Client: The target is the pyocin activator protein PrtN, and the binder is a nanobody; both are numbered straight along the chains shown.

Target: MSDLVKRLESQFNTALLPAETVRVNFFPHLSEDTFNRRARANDLGFPIIRTDRSQKAAMFVHVDDLASYLESRRTVAVHEHVTLSRSMSHA

Starting nanobody: EVQLVESGGGLVQTGGSLRLSCTASGSSFFFSSAGWYRQVPGTQYELVAGIDGRSNTSYEDSVKGRFTISRDNAKNTLYLQMNSLKPEDTGMYYCAGFNVREFSRSWGQGTQVTVSS

Modelled complex:
């Protein structure tokens, strides 16, 4: 179990997060409508677990999948941060 | 560990404006995603406005057109400009950010906003 998975489980006291919990904590820049539209379209970059196939079915994200997604985003963010920090340090 | 400090809250009349600030204490640090949240006593907190590292923003419907979230990376500061304030905007306002590079999430202590009718 990765360190990030343990931290997520400890923070939220569950391995299965409601999608809105994921949005509020990790995607605050997306509106509820936009986030849910992308979730239903499988366009967020991680699997969405549904309670049934209805339009109003509750959506969840497993912490393993969220952690994998965040780890992949870390690689991109670290690369961008190093680039920006070097530019700012020369200013 | 980075700590966040909110400021700029206070008492204001309906229709007034406030500007909230949230500064990372003691270090030059930025968040990959961040937001302003509010809580009225006895309720769950709610996301009011969010921003990512590329300045994509989102707002709760009730504040669209009145509130503006922004960030100044050089000052490691997050802002919430609140215009046309209403009594229903009254609450404790918190900033929070997540740095995916460090796998860290930080919350501020909160700043009270009170809007009189």
């Amino acid at each position: 179990m990765s360190d990030l998975v343990k931290r997520l489980e400890s923070q939220f006291n569950t391995a299965l997060l409601p999608a809105e919990t994921v949005r509020v904590n990790f995607f605050p820049h997306l509106s509820e409508d936009t986030f849910n539209r992308r979730a239903r379209a499988n366009d967020l970059g991680f699997p969405i677990i549904r309670t049934d196939r209805s339009q109003k079915a509750a959506m969840f994200v497993h912490v393993d999948d969220l952690a994998s997604y965040l780890e992949s985003r870390r690689t991109v963010a670290v690369h961008e941060h190093v680039t920006l920090s070097r530019s700012m340090s020369h200013a | 560990e980075v700590q966040l400090v909110e400021s700029g809250g206070g008492l204001v009349q309906t229709g007034g404006s406030l500007r909230l600030s949230c500064t990372a204490s003691g270090s030059s640090f930025f968040f990959s995603s961040a937001g302003w949240y509010r809580q009225v006593p006895g309720t769950q907190y709610e996301l009011v406005a969010g921003i990512d590292g590329r300045s994509n923003t989102s707002y709760e419907d009730s504040v669209k057109g009145r509130f503006t979230i922004s960030r100044d990376n050089a000052k490691n500061t997050l802002y919430l400009q609140m215009n046309s304030l209403k009594p229903e905007d009254t609450g404790m306002y918190y900033c929070a950010g997540f740095n995916v590079r460090e796998f860290s999430r930080s919350w501020g202590q909160g700043t009270q906003v009170t809007v009189s009718s």

Structures and binding effects here are all computed predictions, not measurements. Trial 1 makes one mutation in CDR2 of the nanobody, G50E. What happens?

Consultant: It is predicted to impair binding. G50 only just reaches P28 and H29 of the target, and with E50 the model finds no placement it trusts. A likely reason is size: glycine leaves room that glutamate would fill. The starting design remains the best design so far.

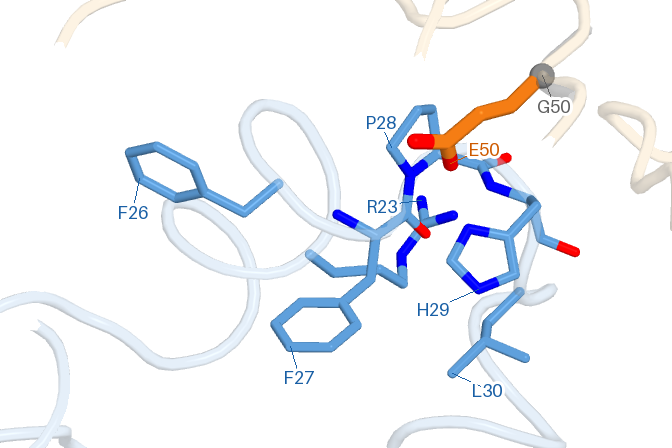
G50E laid onto the earlier design's pose, with the old side chain gray, the new one orange and target residues including P28 and H29 blue. The close-ups each come from a single predicted structure, whose polar contacts are dashed; a bond that most other predictions lack is treated as absent in the text.

Client: Trial 2 returns to the starting design and combines F30A in CDR1, S58G in CDR2 and R105S in CDR3. How does that fare?

Consultant: Predicted affinity decreases, and no reliable pose emerges. Three contacts are at stake. F30 rests against target H81; S58 packs against H29 and L30, and its side chain hydrogen-bonds to the backbone of S31; R105 hydrogen-bonds to N25, both side chain and backbone. All three replacements are smaller and probably give up contact, but the trial can't say which matters most. The best design so far is unchanged.

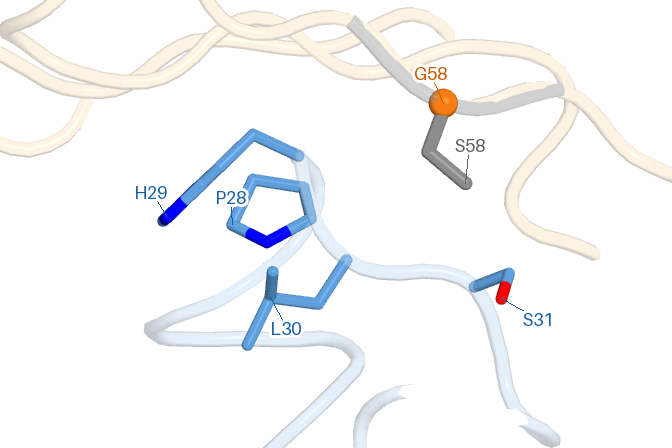
S58G laid onto the earlier design's pose, near target residues P28, H29, L30 and S31.

Client: Trial 3 pairs two CDR2 mutations, N56A and T57S, with R105G in CDR3. What is the effect?

Consultant: This set is predicted to be deleterious, again without a dependable pose. N56 and T57 make only slight contact with target H29, whereas R105 holds N25. Glycine has no side chain to make those hydrogen bonds, so R105G is the likelier culprit, though the set doesn't prove it. Nothing is carried forward.

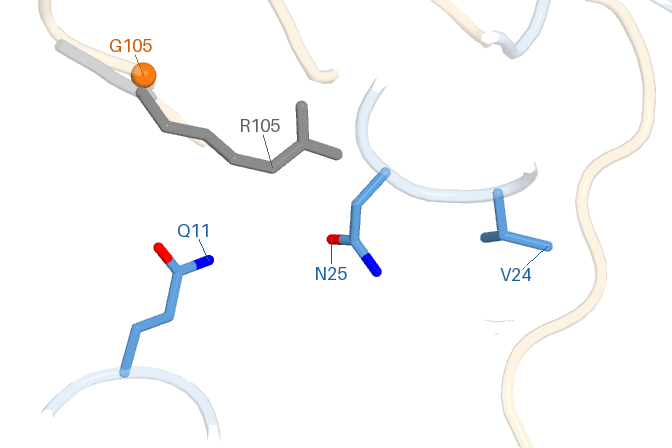
R105G laid onto the earlier design's pose, with target residues Q11, V24 and N25.

Client: Trial 4 changes that CDR3 position alone: R105L. Does a larger side chain serve there?

Consultant: No, it is predicted to impair binding, and this time a single mutation is responsible. Leucine has bulk but can't hydrogen-bond through its side chain, so the polar link to target N25 is probably what is missed. The model has no confident placement for it, and R105 stays.

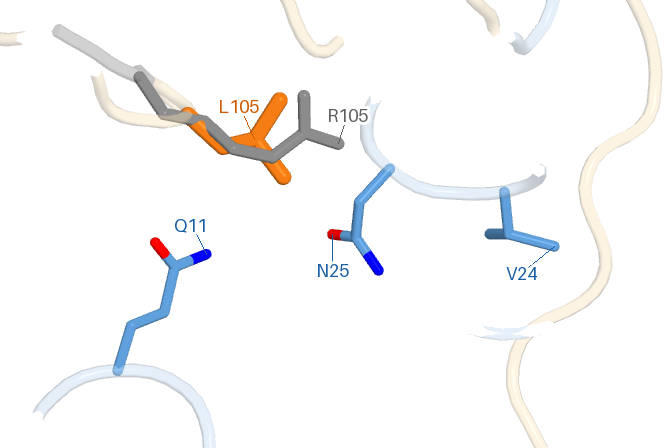
R105L laid onto the earlier design's pose, with target residues Q11, V24 and N25.

Client: Trial 5 joins F30I in CDR1 with I51S and S58A in CDR2. Where does it land?

Consultant: It is predicted to be neutral. I30 touches target H81 more lightly than F30 did, and S51, like I51, only grazes H29. A58 still packs against H29, L30 and S31 but can't make the serine's side-chain hydrogen bond. Meanwhile the binder's S33 gains a hydrogen bond to H29, which may offset part of the loss. With no gain overall, the starting design is kept.

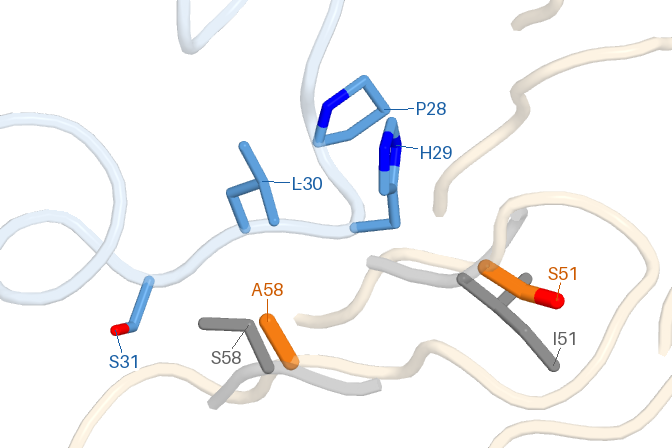
S58A and I51S beside target residues P28, H29, L30 and S31.

Client: Trial 6 is a single CDR3 mutation, F103L. What does it do?

Consultant: It is predicted to improve binding by a large margin. Yet L103 has the same listed contacts as F103: it packs against target L4, L70, E71 and R74, and its backbone hydrogen-bonds to R7. Both side chains are greasy and suit this largely nonpolar patch, but the contacts don't explain the size of the gain. F103L is carried forward in the best design so far.

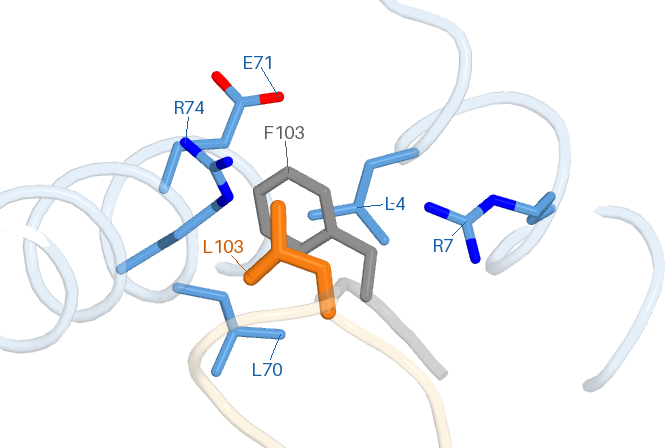
F103L beside target residues L4, R7, L70, E71 and R74.

Client: Trial 7 builds on that with A34R in CDR1, D52Q in CDR2 and L103T in CDR3. What is the outcome?

Consultant: Predicted affinity decreases sharply, and the pose is no longer trustworthy. A34 sits at the edge of target P28, D52 packs against H29, and L103 fills the patch around L4 and L70. Threonine is smaller and more polar than leucine, so it probably suits that patch less, but the three effects can't be separated. The set is dropped.

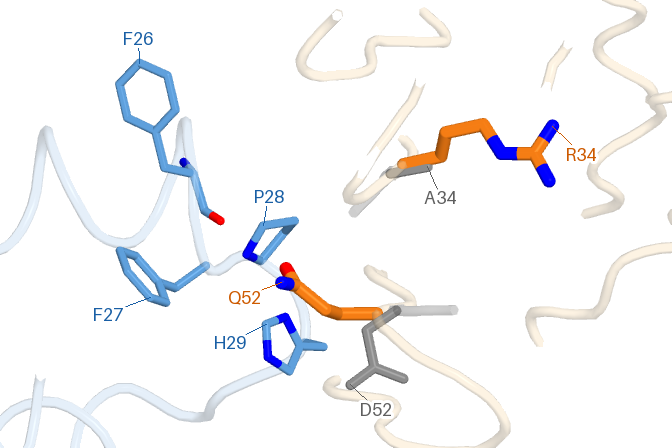
D52Q and A34R laid onto the earlier design's pose, near target residues F26, F27, P28 and H29.

Client: Trial 8 combines S32L and A34M in CDR1 with R105H in CDR3. And this one?

Consultant: This set is predicted to be strongly beneficial. S32 had no steady partner, while L32 packs against target R73. M34 still only skims P28. H105 keeps a side-chain hydrogen bond to the backbone of N25, adds one to Q11, and packs against N25 and F26. Histidine is both polar and aromatic, which plausibly suits this mixed site. Elsewhere, F30 gains contact with A77, while R101 gives up its contacts with H81. Credit belongs to the set, and all three mutations join the best design so far.

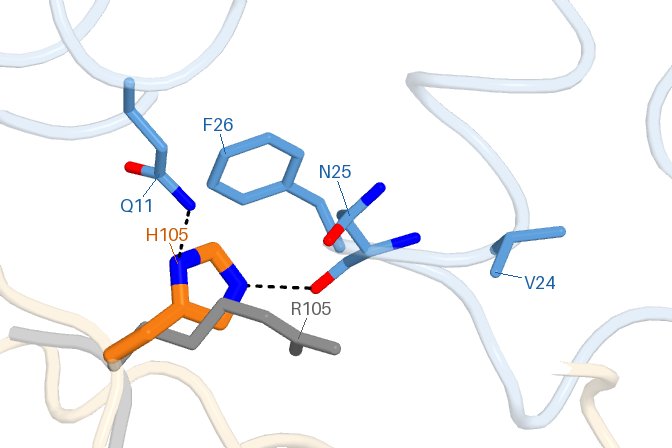
R105H beside target residues Q11, V24, N25 and F26.

Client: Trial 9 tests G35L, at the end of CDR1. How does it do?

Consultant: It is predicted to be highly deleterious. G35 has only a faint contact with target P28, so little is lost directly. More likely, leucine's bulk doesn't fit where glycine did; the model offers no firm pose. G35 is retained.

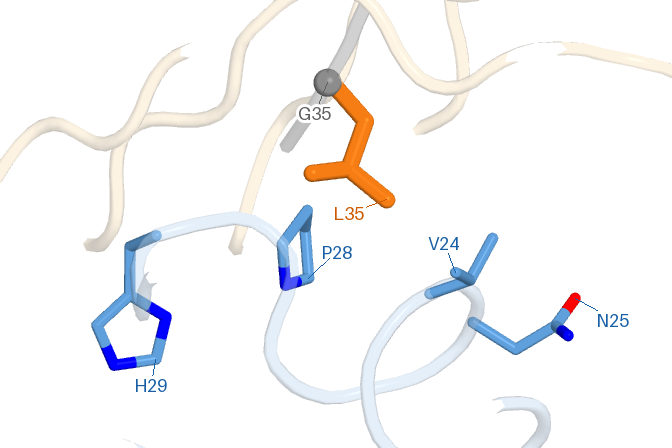
G35L laid onto the earlier design's pose, near target residues V24, N25, P28 and H29.

Client: Trial 10 takes D52N in CDR2 together with F98W and L103N in CDR3. What follows?

Consultant: A severe drop in predicted affinity, with no settled pose. D52 packs against target H29, F98 against F26 and L70, and L103 against L4 and L70. Asparagine at 103 puts a polar group in a greasy patch, a probable handicap, but the blame remains shared. None of the three is kept.

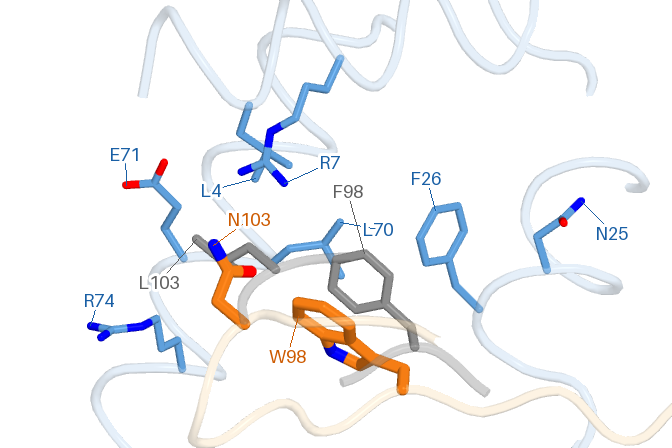
L103N and F98W laid onto the earlier design's pose, with target residues including L4, F26, L70 and R74.

Client: Trial 11 alters one residue in each CDR: S33P, G50I and V100T. What is predicted?

Consultant: Binding is predicted to be greatly impaired, and the pose is lost. S33 packs against target P28 and hydrogen-bonds to H29; proline's side chain can't make that bond. G50I again adds bulk at a glycine, and V100T changes a residue that packs against R74. Any of them could contribute, so the best design so far stands.

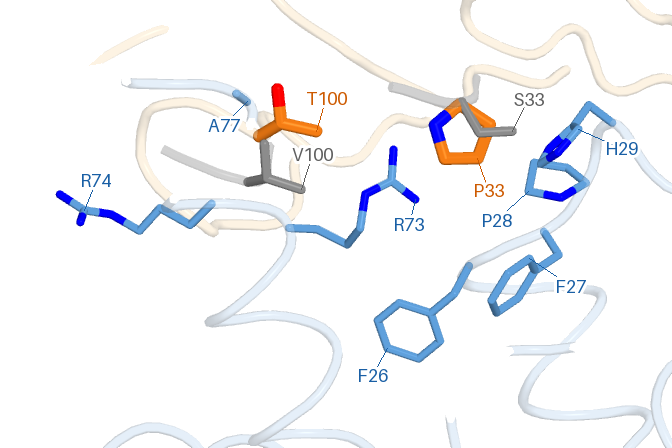
S33P and V100T laid onto the earlier design's pose, with target residues including P28, H29 and R74.

Client: Trial 12 goes back to the CDR2 glycine alone, with G50R. Does a positive charge change the picture?

Consultant: It doesn't help: G50R is predicted to be strongly deleterious, with no credible pose. Glutamate failed here as well, so charges of either sign are refused. Size is the simpler inference, since both are far larger than the glycine beside target P28 and H29. G50 stays.

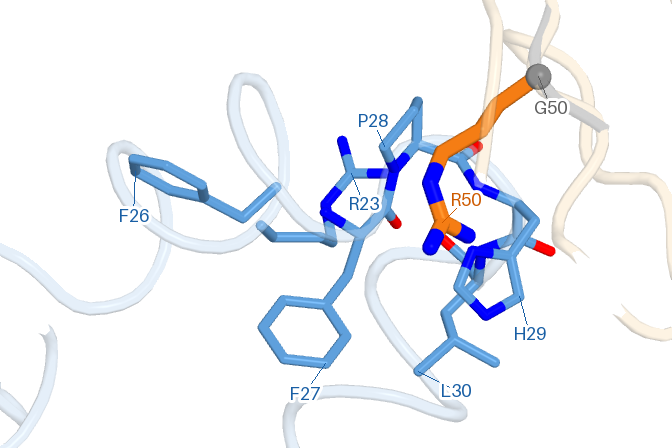
G50R laid onto the earlier design's pose, with target residues including F27, P28 and H29.

Client: Trial 13 mixes L32V in CDR1 with L103Y and H105D in CDR3. How does it rank?

Consultant: Far below the best design so far in predicted binding, and without a reliable pose. L32 packs against target R73, L103 against the L4 and L70 patch, and H105 bonds with Q11 and N25. Aspartate lacks histidine's aromatic ring, which may cost contact with F26, but the set doesn't isolate that. It is discarded.

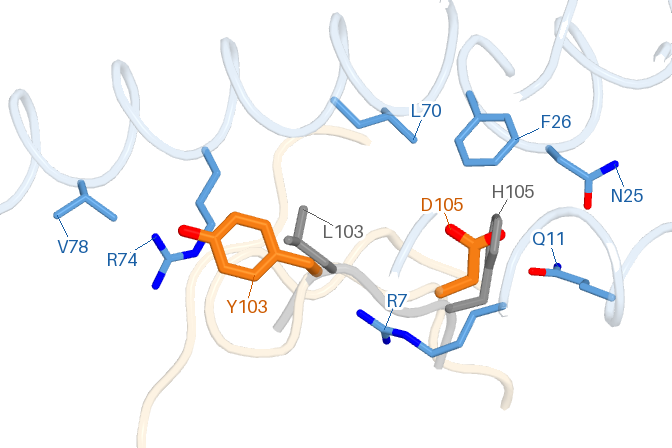
L103Y and H105D laid onto the earlier design's pose, with target residues including Q11, N25, F26 and L70.

Client: Trial 14 combines F30W and L32V in CDR1 with S58G in CDR2. What becomes of the interface?

Consultant: It moves, and predicted affinity falls steeply. F30 had packed against target A77, V78 and H81, but W30 finds no steady partner. V32 contacts R74 instead of R73, and G58 loses S58's hold on H29, L30 and S31. Tryptophan's extra size may contribute to the shift, though the other changes may too. The set is rejected.

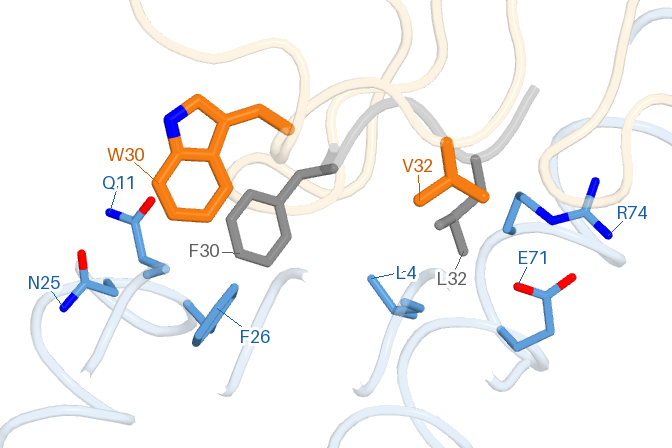
F30W and L32V, with the old binder laid onto the new pose, near target residues including F26, E71 and R74.

Client: Trial 15 brings S33Y in CDR1, S58N in CDR2 and R101Y in CDR3. What is the verdict?

Consultant: It is predicted to be very deleterious, with no pose to rely on. S33 and S58 are small residues that both pack and hydrogen-bond around target P28 to S31, so larger replacements may crowd them. R101 bonds to R74 through its backbone, which tyrosine could also do in principle. The individual effects remain unknown, and nothing is carried forward.

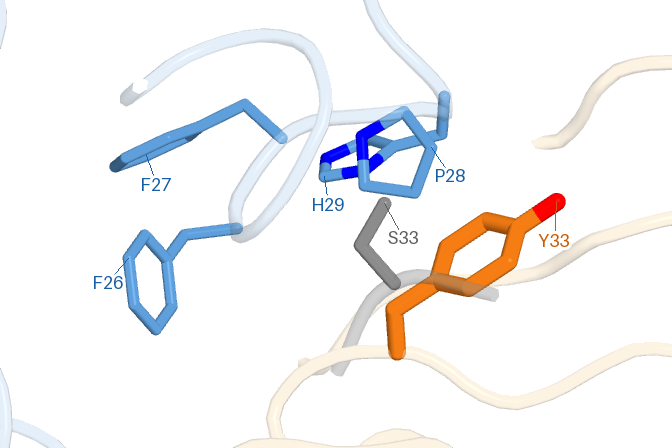
S33Y near target residues F26, F27, P28 and H29.

Client: Trial 16 pairs I51Y and D52P in CDR2 with F98W in CDR3. Any better?

Consultant: No, binding is predicted to be badly impaired, and the pose is uncertain. I51 barely meets target H29, D52 packs against it, and F98 sits on F26 and L70. Tyrosine and tryptophan both add bulk, a plausible problem, but this set can't assign the fault. The previous residues remain.

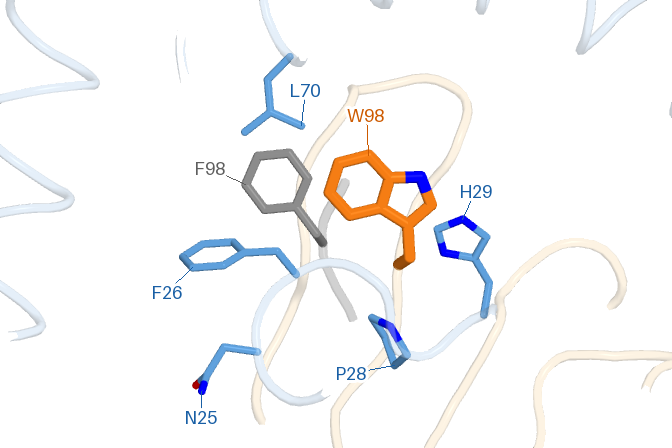
F98W near target residues N25, F26, P28, H29 and L70.

Client: Trial 17 isolates L103Y in CDR3. What does it do alone?

Consultant: It is predicted to be neutral. Y103 keeps its packing against target L4, E71 and R74 and its backbone hydrogen bond to R7, losing only the contact with L70. Tyrosine's large aromatic ring probably makes up for that. On its own, then, L103Y doesn't account for the failure in trial 13. With no improvement, L103 is kept.

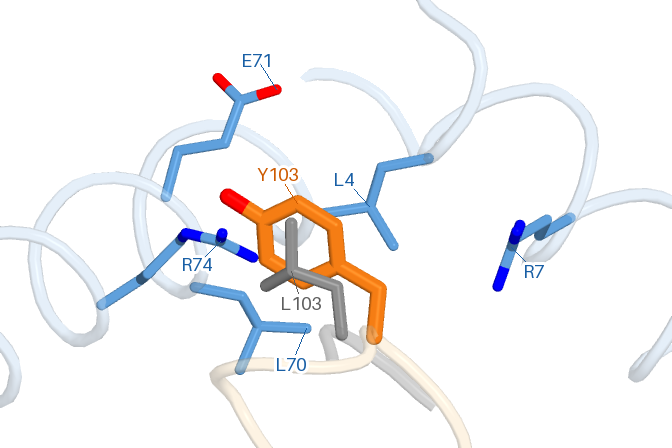
L103Y beside target residues L4, R7, L70, E71 and R74.

Client: Trial 18 isolates F98W, also in CDR3. Is it tolerated alone?

Consultant: It isn't: this single mutation is predicted to be severely deleterious. F98 packs against target F26 and L70, and the model can't place W98 with confidence. Both residues are aromatic, so tryptophan's greater size is the likely trouble. It could be enough to explain trials 10 and 16, which also carried it. F98 stays.

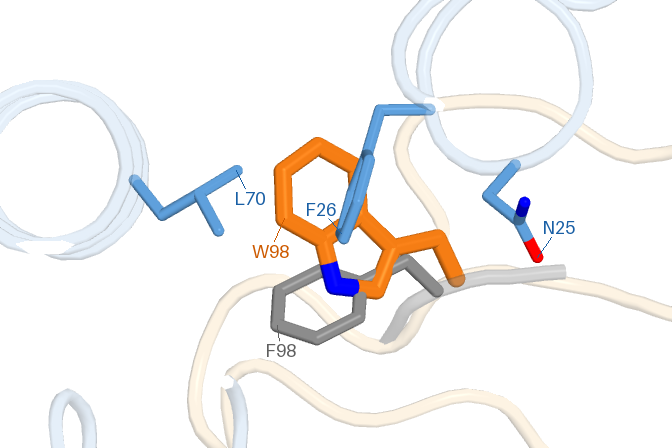
F98W laid onto the earlier design's pose, with target residues N25, F26 and L70.

Client: Trial 19 joins F30W in CDR1 with R101D and E102D in CDR3. What is the result?

Consultant: Predicted affinity drops heavily, and no trusted pose remains. F30 packs against target A77, V78 and H81, R101 bonds to R74 through its backbone, and E102 is only marginally near R7. R101D also places a negative charge where a positive one was, which may matter, but the mutations aren't separated. The best design so far is unchanged.

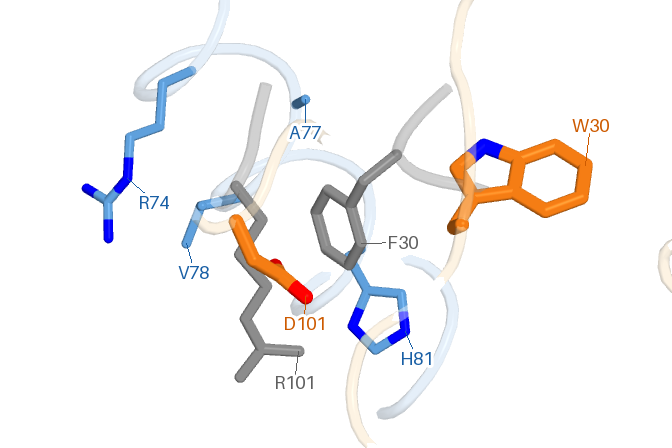
F30W and R101D laid onto the earlier design's pose, with target residues R74, A77, V78 and H81.

Client: Which design finishes best?

Consultant: The one from trial 8, which carries S32L/A34M/F103L/R105H. It is predicted to bind far better than the starting design, with a confident interface.

Final nanobody: EVQLVESGGGLVQTGGSLRLSCTASGSSFFFLSMGWYRQVPGTQYELVAGIDGRSNTSYEDSVKGRFTISRDNAKNTLYLQMNSLKPEDTGMYYCAGFNVRELSHSWGQGTQVTVSS

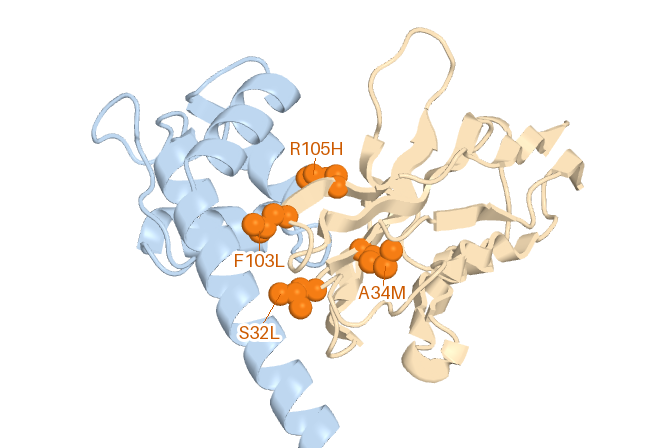
The whole final complex, with the target pale blue, the binder pale orange and the side chains that differ from the start as orange spheres.

Client: What does this target want from a binder?

Consultant: The predictions favor a snug, mostly greasy surface with a few well-placed polar contacts. In CDR3, position 98 needs phenylalanine against target F26 and L70; tryptophan fails alone. Position 103 favors leucine over the original phenylalanine and accepts tyrosine, while threonine and asparagine appear only in failed sets. Position 105 needs a side chain that can hydrogen-bond near N25. Histidine came with the improved set, and leucine fails alone.

In CDR1, F30 covers A77, V78 and H81, and L32 meets R73. Isoleucine at 30 was tolerated in a neutral set, but tryptophan appears only in failures. Around P28 to S31, small polar S33 and S58 fit well, though S58A was also tolerated in that neutral set. D52 packs against H29, and its replacements failed only in company, so keeping it is the cautious choice.

Above all, avoid bulk at G35 and G50, where every larger residue tried went with a loss, including three tested alone. Y37 and L47, which contact V24, were never varied, so their importance remains untested.